# Mutations in a nanobody modelled against a RelE/ParE family toxin

The surface covered by the nanobody lay mainly on two helices of its target, a bacterial RelE/ParE family toxin from a type II toxin-antitoxin system. Structures and effects on binding were all computed, and none was measured.

Target sequence: MRVVRYHPEAREEFLRQVAWYAGFSTRLAERYDRAVRKAEVQAAEAPEQWPPYSFRTRRIIDRTFKFSLVYFHNENEIYVVALAPMQRKPAYWKARLSDG

Starting nanobody sequence: QVQLQESGGGLVQAGGSLRLSCAASGTTFSINIAGWYRQAPGKERELVASIFSGGRTLYADSVKGRFTISRDNAKNTVYLQMNSLKPEDTAVYYCAVIKLRRSGISVFTLYWGQGTQVTVSS

The predicted pose of the binder on its target:
Amino acid sequence: MRVVRYHPEAREEFLRQVAWYAGFSTRLAERYDRAVRKAEVQAAEAPEQWPPYSFRTRRIIDRTFKFSLVYFHNENEIYVVALAPMQRKPAYWKARLSDG
Amino acid sequence: QVQLQESGGGLVQAGGSLRLSCAASGTTFSINIAGWYRQAPGKERELVASIFSGGRTLYADSVKGRFTISRDNAKNTVYLQMNSLKPEDTAVYYCAVIKLRRSGISVFTLYWGQGTQVTVSS
């Protein structure tokens, strides 16, 4: 099974959303976490099954929490470049691909 | 195991300032994210400010320009400097810390303080 790795800014997107949902309740933050983990497992189990997206990435959409797990992969790992909120501009995360 | 203790609350007149402190014991504070939340009577708890381990800060729109979150890693303490206080800032303020596992797995542990009362009189 492929290892899942996060771009540092994608990891901060996760933390921001956990902090946001925790304000309403711990249970809601835990549900968000489970939704993100589900998307991670989906990508790791079948990385080519999910729709192609911009810049040679793929995405898995969560409609409950309204985010996309945007990733690319190789033989050994899934690299999450963004946990993109649906209301953000498309490809706002493009610069993360050059890690620059 | 992490224990959080808030201090610095109290009664202050509108336009005044307070500095809240959140002292952590049991682990380092700077691993992932710390935040200040508040809950006024009859309202839901809201995130006021947060600070990431890398130093990035985020604020609720209602407090931008008036409140500043900061931390002192040597003292394992997070601060909220509150300036230009308004009666609508009256609430119990809570400190929270969110820790992640080091790996790429999205798992967290959330720790809460017991709260400190801030009352802003007109």
């Amino acid at each position: 099974m492929r290892v899942v790795r996060y771009h540092p800014e994608a990891r901060e997107e996760f933390l921001r959303q956990v902090a946001w949902y925790a304000g309403f309740s711990t249970r809601l933050a835990e549900r968000y976490d489970r939704a993100v983990r589900k998307a991670e497992v989906q990508a790791a189990e079948a990385p080519e099954q999910w729709p192609p997206y911009s810049f040679r990435t793929r995405r898995i959409i969560d409609r409950t929490f309204k985010f996309s797990l945007v990733y690319f992969h190789n033989e050994n790992e899934i690299y999450v470049v963004a946990l993109a909120p649906m209301q953000r501009k498309p490809a706002y995360w493009k610069a993360r691909l050059s890690d620059g | 195991q992490v224990q959080l203790q808030e201090s610095g609350g109290g009664l202050v007149q509108a336009g005044g300032s307070l500095r809240l402190s959140c002292a952590a014991s049991g682990t380092t504070f700077s691993i992932n994210i710390a935040g200040w939340y508040r809950q006024a009577p009859g309202k839901e708890r809201e995130l006021v400010a947060s600070i990431f381990s890398g130093g990035r800060t985020l604020y609720a729109d209602s407090v931008k320009g008036r409140f500043t979150i900061s931390r002192d890693n040597a003292k394992n303490t997070v601060y909220l400097q509150m300036n230009s206080l308004k009666p609508e800032d009256t609430a119990v303020y809570y400190c929270a810390v969110i820790k992640l596992r080091r790996s790429g797995i999205s798992v967290f542990t959330l720790y809460w303080g017991q709260g400190t009362q801030v009352t802003v009189s007109s």

Residues are numbered sequentially along each chain, without an antibody numbering scheme. The first target helix presented a nonpolar stretch (Phe14, Leu15, Val18, Ala19) beside charged Arg11, Glu12 and Arg16. The second contributed Ala29, Glu30, Asp33 and Arg37. The binder's CDR1, CDR2 and framework lay along the first helix, while CDR3 spanned both. Each variant was built on the running best and compared with it.

## Arg56Asn/Leu58Glu/Ile98Met/Ser106Lys

Given Arg56Asn/Leu58Glu/Ile98Met/Ser106Lys, the binder was predicted to bind worse. Glu58 formed a salt bridge with target Arg16, but Asn56 gave up the one to Glu12. Met98 shifted from target Ala19 toward Leu15, and Lys106 reached Tyr6. Binder Leu100, Phe108 and Leu110 also lost packing, so the losses may have outweighed the new ion pair.

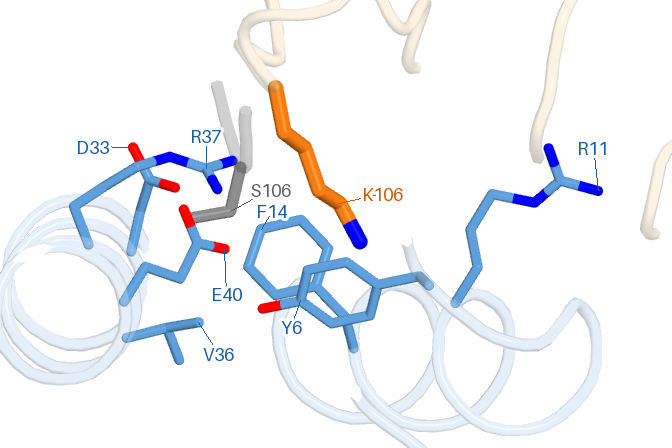
Ser106Lys near target Tyr6, Asp33 and Arg37, with the old side chain gray, the new one orange and target residues blue. Dashes in these pictures mark polar contacts in a single prediction; the discussion ignores those that don't recur across predictions.

## Arg102Gln/Gly104Ala/Ser106Pro/Phe108Met

With Arg102Gln/Gly104Ala/Ser106Pro/Phe108Met, binding was expected to fall sharply, and the binder could not be placed reliably. Phe108 had rested against target Val18, Ala29, Glu30 and Asp33, and Ser106 against Arg37. Removing the ring or constraining CDR3 with proline could have been responsible.

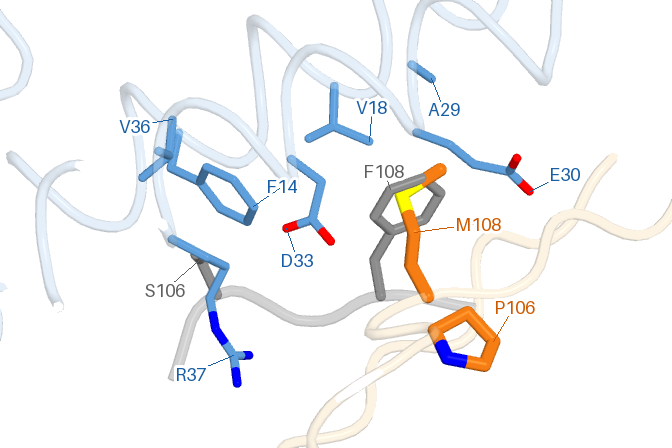
Phe108Met and Ser106Pro with target Phe14, Val18, Asp33 and Arg37.

## Val107Gly

Val107Gly likely favored complex formation and was carried forward. Valine had only grazed target Asp33 and Arg37, and glycine kept just a faint contact with Asp33. No new contact explained the gain, although glycine may have let the loop settle more easily against the helix.

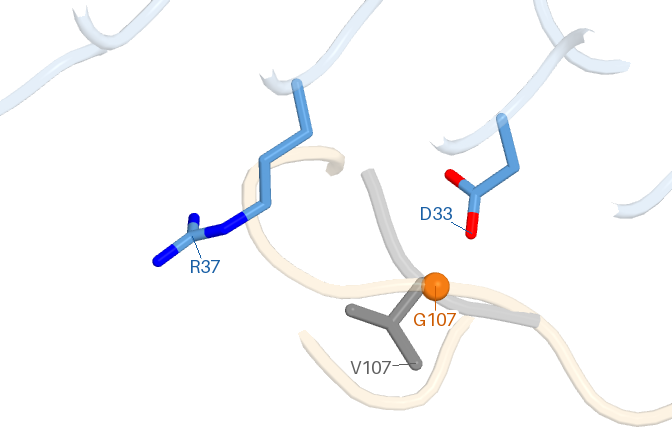
Val107Gly beside target Asp33 and Arg37.

## Phe52Leu/Ser103Gly/Gly104Leu/Gly107Leu

Carrying Phe52Leu/Ser103Gly/Gly104Leu/Gly107Leu, the binder was predicted to hold the target less well. Leu52 preserved the contacts with target Glu12, Leu15 and Arg16, and the Gly103 backbone hydrogen-bonded to Arg11. Neither new CDR3 leucine found a lasting partner, while binder Leu100 lost target Phe14 and Phe108 lost Ala29 and Glu30. The added bulk may have displaced the loop.

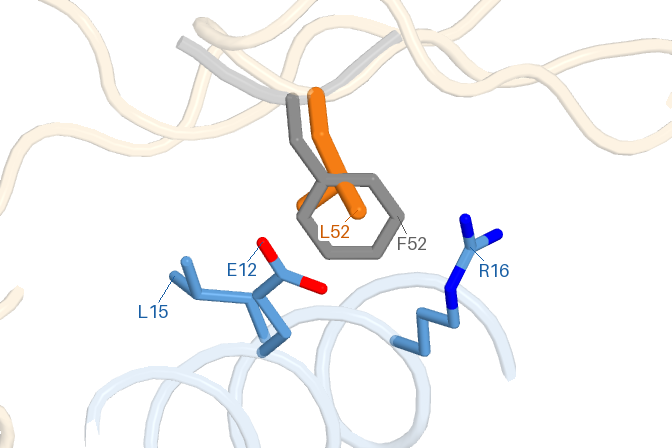
Phe52Leu among target Glu12, Leu15 and Arg16.

## Ile105Val/Ser106Thr/Gly107Trp

For Ile105Val/Ser106Thr/Gly107Trp, expected binding decreased relative to the running best. Trp107 lay against target Arg37 and Glu40 and made a backbone hydrogen bond to Asp33. However, Val105 lost isoleucine's contact with target Val4, and Thr106 only brushed the second helix. The extra contacts may have come at the cost of a less favorable loop position.

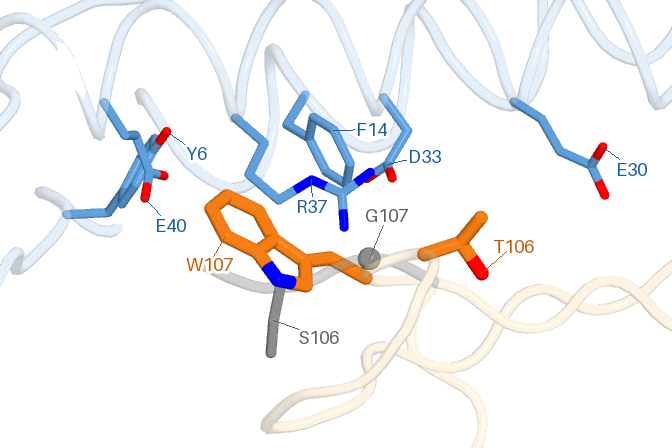
Ser106Thr and Gly107Trp near target Asp33, Arg37 and Glu40, with the old binder superposed on the new pose.

## Gly54Ser/Ile105Ala/Thr109Asn

Gly54Ser/Ile105Ala/Thr109Asn likely promoted complex formation and became the running best. Ser54 added a hydrogen bond to target Glu12, a carboxylate well suited to a hydroxyl donor. Ala105 relinquished target Val4, and position 109 stayed off the interface. Binder Arg45 gained hydrogen bonds to the backbone of target Ala22 and Gly23. No mutation could be credited individually.

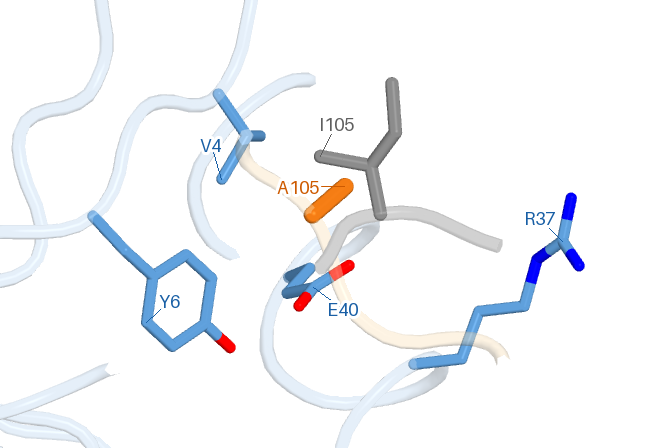
Ile105Ala near target Val4, Tyr6 and Glu40.

## Arg56Tyr/Arg102Tyr/Gly104Phe

Given Arg56Tyr/Arg102Tyr/Gly104Phe, the binder was predicted to bind far worse. Tyr56 leaned on target Arg16 but could not replace the salt bridge to Glu12. Phe104 lost glycine's main-chain hydrogen bond with target Tyr6, and several framework contacts disappeared. Any benefit from removing Arg102's positive charge near target Arg37 was apparently outweighed.

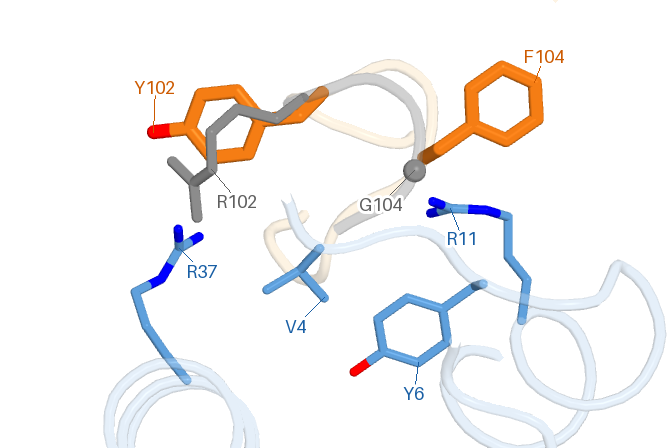
Gly104Phe and Arg102Tyr with target Val4, Tyr6, Arg11 and Arg37.

## Asn32Met/Gly104Ala/Phe108Val

With Asn32Met/Gly104Ala/Phe108Val, binding was expected to drop below the running best. Met32 still touched target Leu15, but Ala104 lost the main-chain bond with Tyr6. Val108 met target Phe14 and Asp33 while leaving Val18, Ala29 and Glu30, suggesting that it was too short to span the helices.

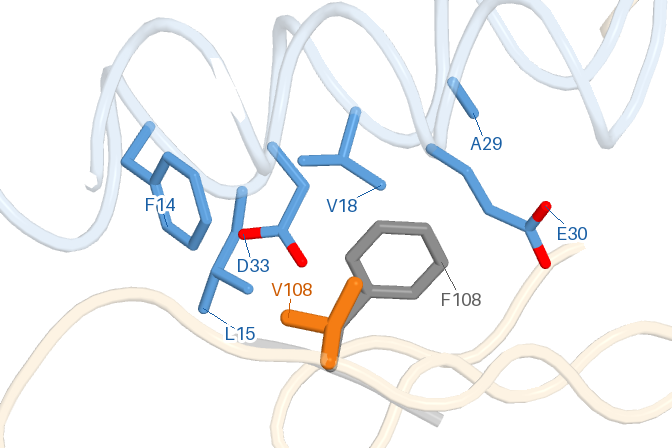
Phe108Val with target Phe14, Val18, Ala29, Glu30 and Asp33.

## Asn32His/Arg56Ile/Leu58Val/Gly107Leu

Asn32His/Arg56Ile/Leu58Val/Gly107Leu likely disfavored complex formation strongly, and no dependable bound arrangement emerged. Binder Asn32 and Leu58 had contacted target Leu15 and Arg16, Arg56 had paired with Glu12, and the Gly107 backbone had bonded to Asp33. Disturbing both helical contacts together was a plausible cause.

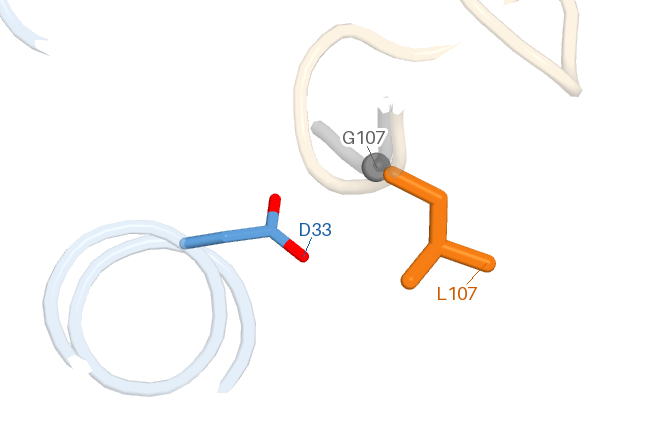
Gly107Leu beside target Asp33.

## Phe52Asn/Arg102Gln/Gly107Trp/Phe108His

Carrying Phe52Asn/Arg102Gln/Gly107Trp/Phe108His, the binder was predicted to bind much more weakly. Asn52 replaced aromatic packing with a hydrogen bond to target Glu12, and binder Arg56 switched from Glu12 to Glu9. Trp107 lost the bond to target Asp33, while Gln102 and His108 made no persistent contact. Polar side chains were probably poor substitutes for the phenylalanines.

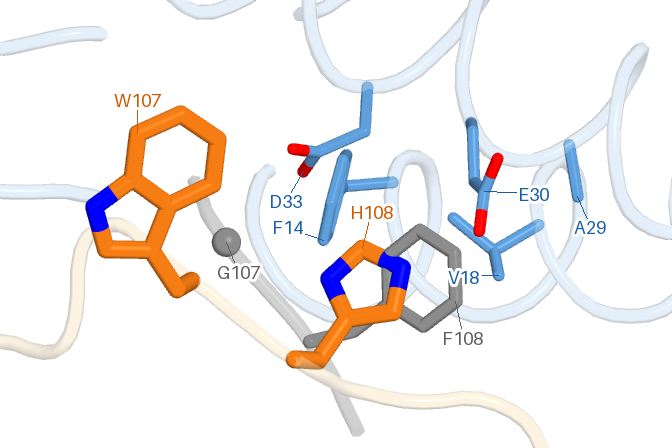
Phe108His and Gly107Trp with target Val18, Ala29, Glu30 and Asp33.

## Ile98Arg/Leu100Met/Gly104Asn/Ser106Asn

For Ile98Arg/Leu100Met/Gly104Asn/Ser106Asn, expected binding decreased steeply, and the pose was too uncertain to interpret. Ile98 had covered target Val18 and Ala19, an unpromising site for a charge, and Leu100 had covered Arg11, Phe14 and Leu15. The hydrogen bonds from Gly104 to target Tyr6 and from Ser106 to Glu40 were also put at risk.

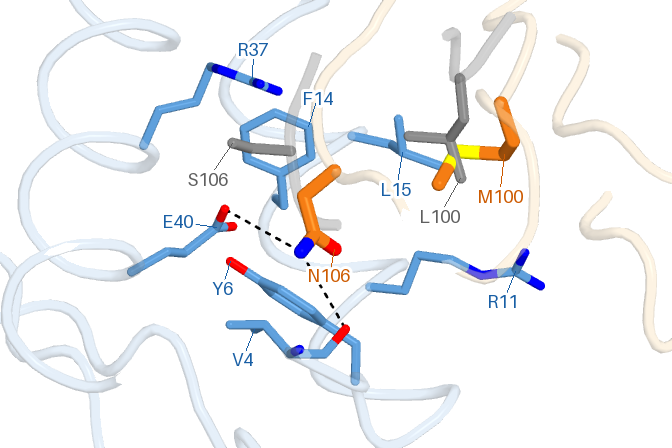
Ser106Asn and Leu100Met with target Arg11, Phe14, Leu15 and Glu40.

## Phe52Gly/Ile98Phe/Arg102Glu

Phe52Gly/Ile98Phe/Arg102Glu likely hindered complex formation. Phe98 extended its reach to target Ala22, but Glu102 formed no ion pair with Arg37. Gly52 lost the ring's packing against target Glu12 and Arg16, and binder Arg56 lost its Glu12 salt bridge. This suggested that bulk at position 52 helped seat CDR2.

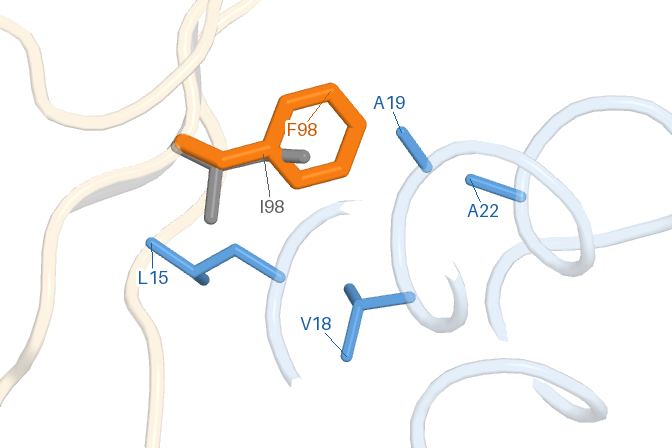
Ile98Phe with target Leu15, Val18, Ala19 and Ala22.

## Gly104Ala/Ser106Glu/Phe108Tyr

Given Gly104Ala/Ser106Glu/Phe108Tyr, the binder was predicted to bind less well. Tyr108 stayed between the helices and hydrogen-bonded to the backbone of target Ala29 and Glu30. Ala104 traded its bond with target Tyr6 for packing. Glu106 lost serine's contacts with target Phe14 and Val36 and its bonds to Glu40, possibly because like charges repelled. Binder Gly107 also lost its bond to Asp33.

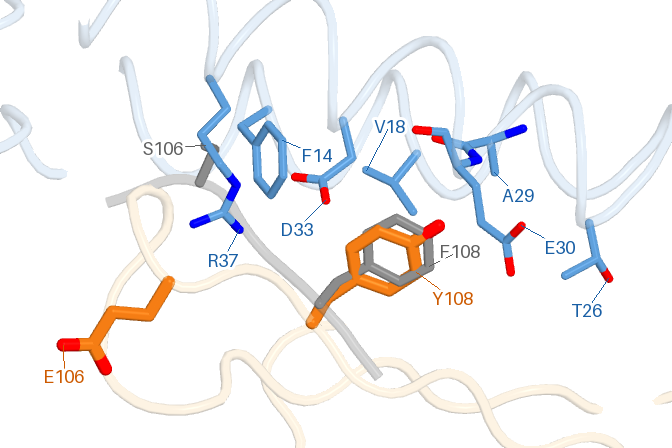
Phe108Tyr and Ser106Glu with target Phe14, Ala29, Glu30, Asp33 and Arg37.

## Ile33Pro/Arg56Ile/Leu100Ile

With Ile33Pro/Arg56Ile/Leu100Ile, binding was expected to decline. Pro33 retained target Leu15, although neighboring binder Asn32 lost it. Ile56 could not form the salt bridge to target Glu12. Ile100 no longer reached target Phe14, perhaps because it branches closer to the backbone than leucine does.

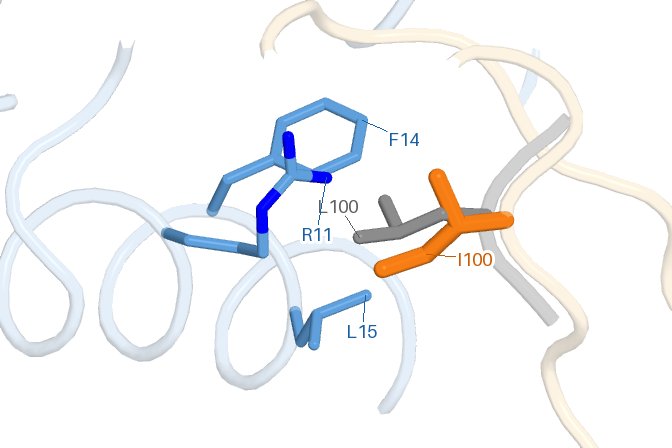
Leu100Ile with target Arg11, Phe14 and Leu15.

## Asn32Asp/Ile33Leu/Leu58Asp/Ser106Thr

Asn32Asp/Ile33Leu/Leu58Asp/Ser106Thr likely favored complex formation and was carried forward. Asp32 kept target Leu15, Leu33 added Ala19, and binder Ile98 gained Leu15. Asp58 formed a salt bridge with target Arg16, with binder Arg56 still present, unlike in the Glu58 variant. Thr106 preserved serine's contacts and added a hydrogen bond to target Asp33. Ser106Thr had earlier accompanied a predicted loss, so its contribution may have depended on its neighbors.

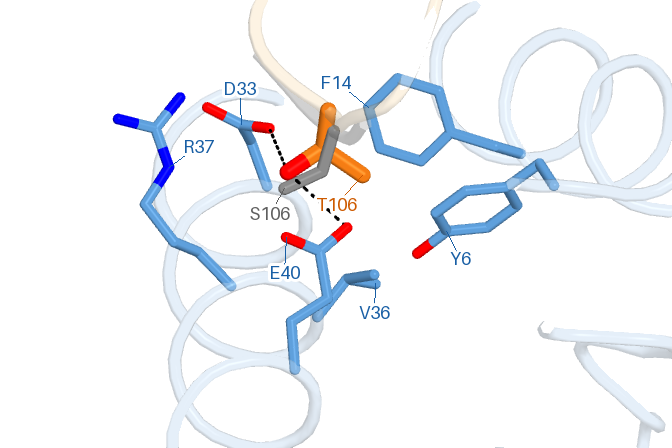
Ser106Thr with target Phe14, Asp33, Val36 and Glu40.

## Asp32Trp/Phe52Trp/Arg101Tyr

Carrying Asp32Trp/Phe52Trp/Arg101Tyr, the binder was predicted to bind far worse. Trp32 only skimmed target Leu15. Trp52 kept phenylalanine's contacts and added a hydrogen bond to the backbone of target Glu12, while Tyr101 removed a like charge near Arg37. These modest changes did not explain so large a decline.

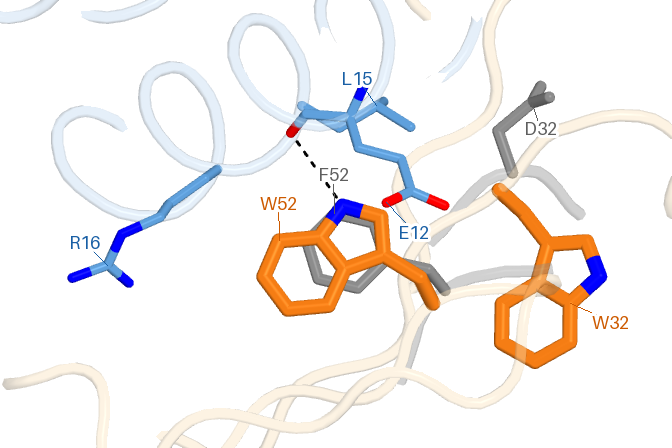
Phe52Trp and Asp32Trp with target Glu12, Leu15 and Arg16.

## Ser54Leu/Leu100Tyr/Gly107Glu

For Ser54Leu/Leu100Tyr/Gly107Glu, expected binding decreased relative to the running best. Tyr100 retained leucine's partners, but Leu54 could not hydrogen-bond to target Glu12. Glu107 touched target Arg37 without forming a salt bridge, and both it and binder Thr106 lost their bonds to Asp33. The missing polar contacts probably contributed.

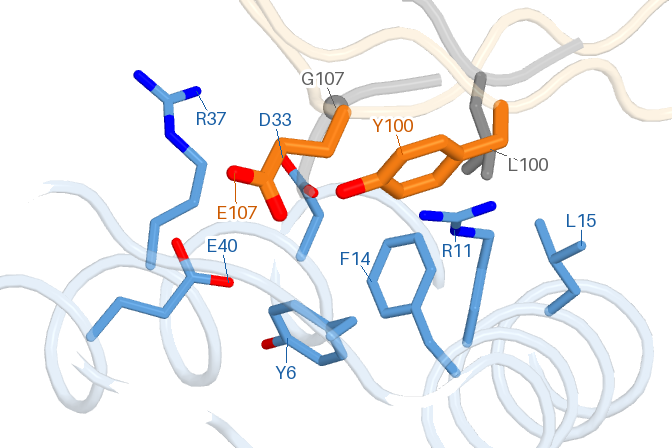
Leu100Tyr and Gly107Glu with target Arg11, Phe14, Leu15, Asp33 and Arg37.

## The resulting design and the target's preferences

The best design combined Val107Gly, Gly54Ser/Ile105Ala/Thr109Asn and Asn32Asp/Ile33Leu/Leu58Asp/Ser106Thr. It was predicted to bind far better than the starting nanobody, with a confidently modelled interface.

Final sequence: QVQLQESGGGLVQAGGSLRLSCAASGTTFSIDLAGWYRQAPGKERELVASIFSSGRTDYADSVKGRFTISRDNAKNTVYLQMNSLKPEDTAVYYCAVIKLRRSGATGFNLYWGQGTQVTVSS

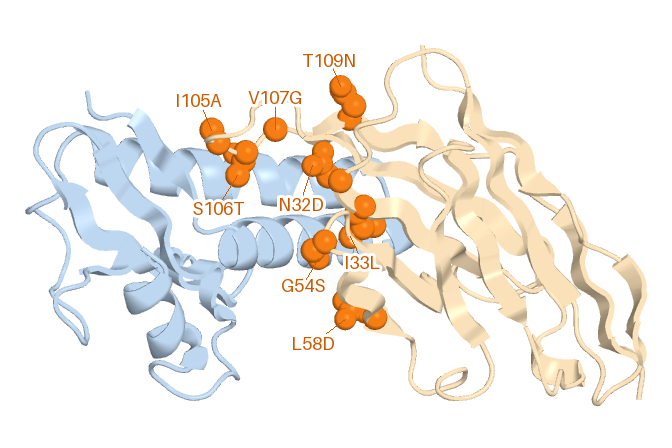
The whole final complex, with the target pale blue, the binder pale orange and side chains differing from the start shown as orange spheres.

The predictions favored nonpolar side chains over target Phe14, Leu15, Val18 and Ala19, supplied by binder Leu33, Ile98 and Leu100. Phe52 covered target Glu12, Leu15 and Arg16, and Phe108 spanned the helices. Framework Tyr37, Leu47 and Trp112 extended the interface over target Ala19, Ala22 and Gly23.

Around this core, the favored side chains complemented the target's charges: Arg56 for Glu9 and Glu12, Ser54 for Glu12, and Asp58 for Arg16. Along the second helix, a small hydroxyl residue at binder position 106 served target Asp33 and Glu40, with glycine beside it at 107.

The predictions argued against replacing binder Gly104 or Gly107 with larger residues, removing Arg56, putting small or polar residues at 52 or 108, or placing a charge at 98 or 106. Only Val107Gly was tested alone, so the other preferences remained inferences from combined mutations.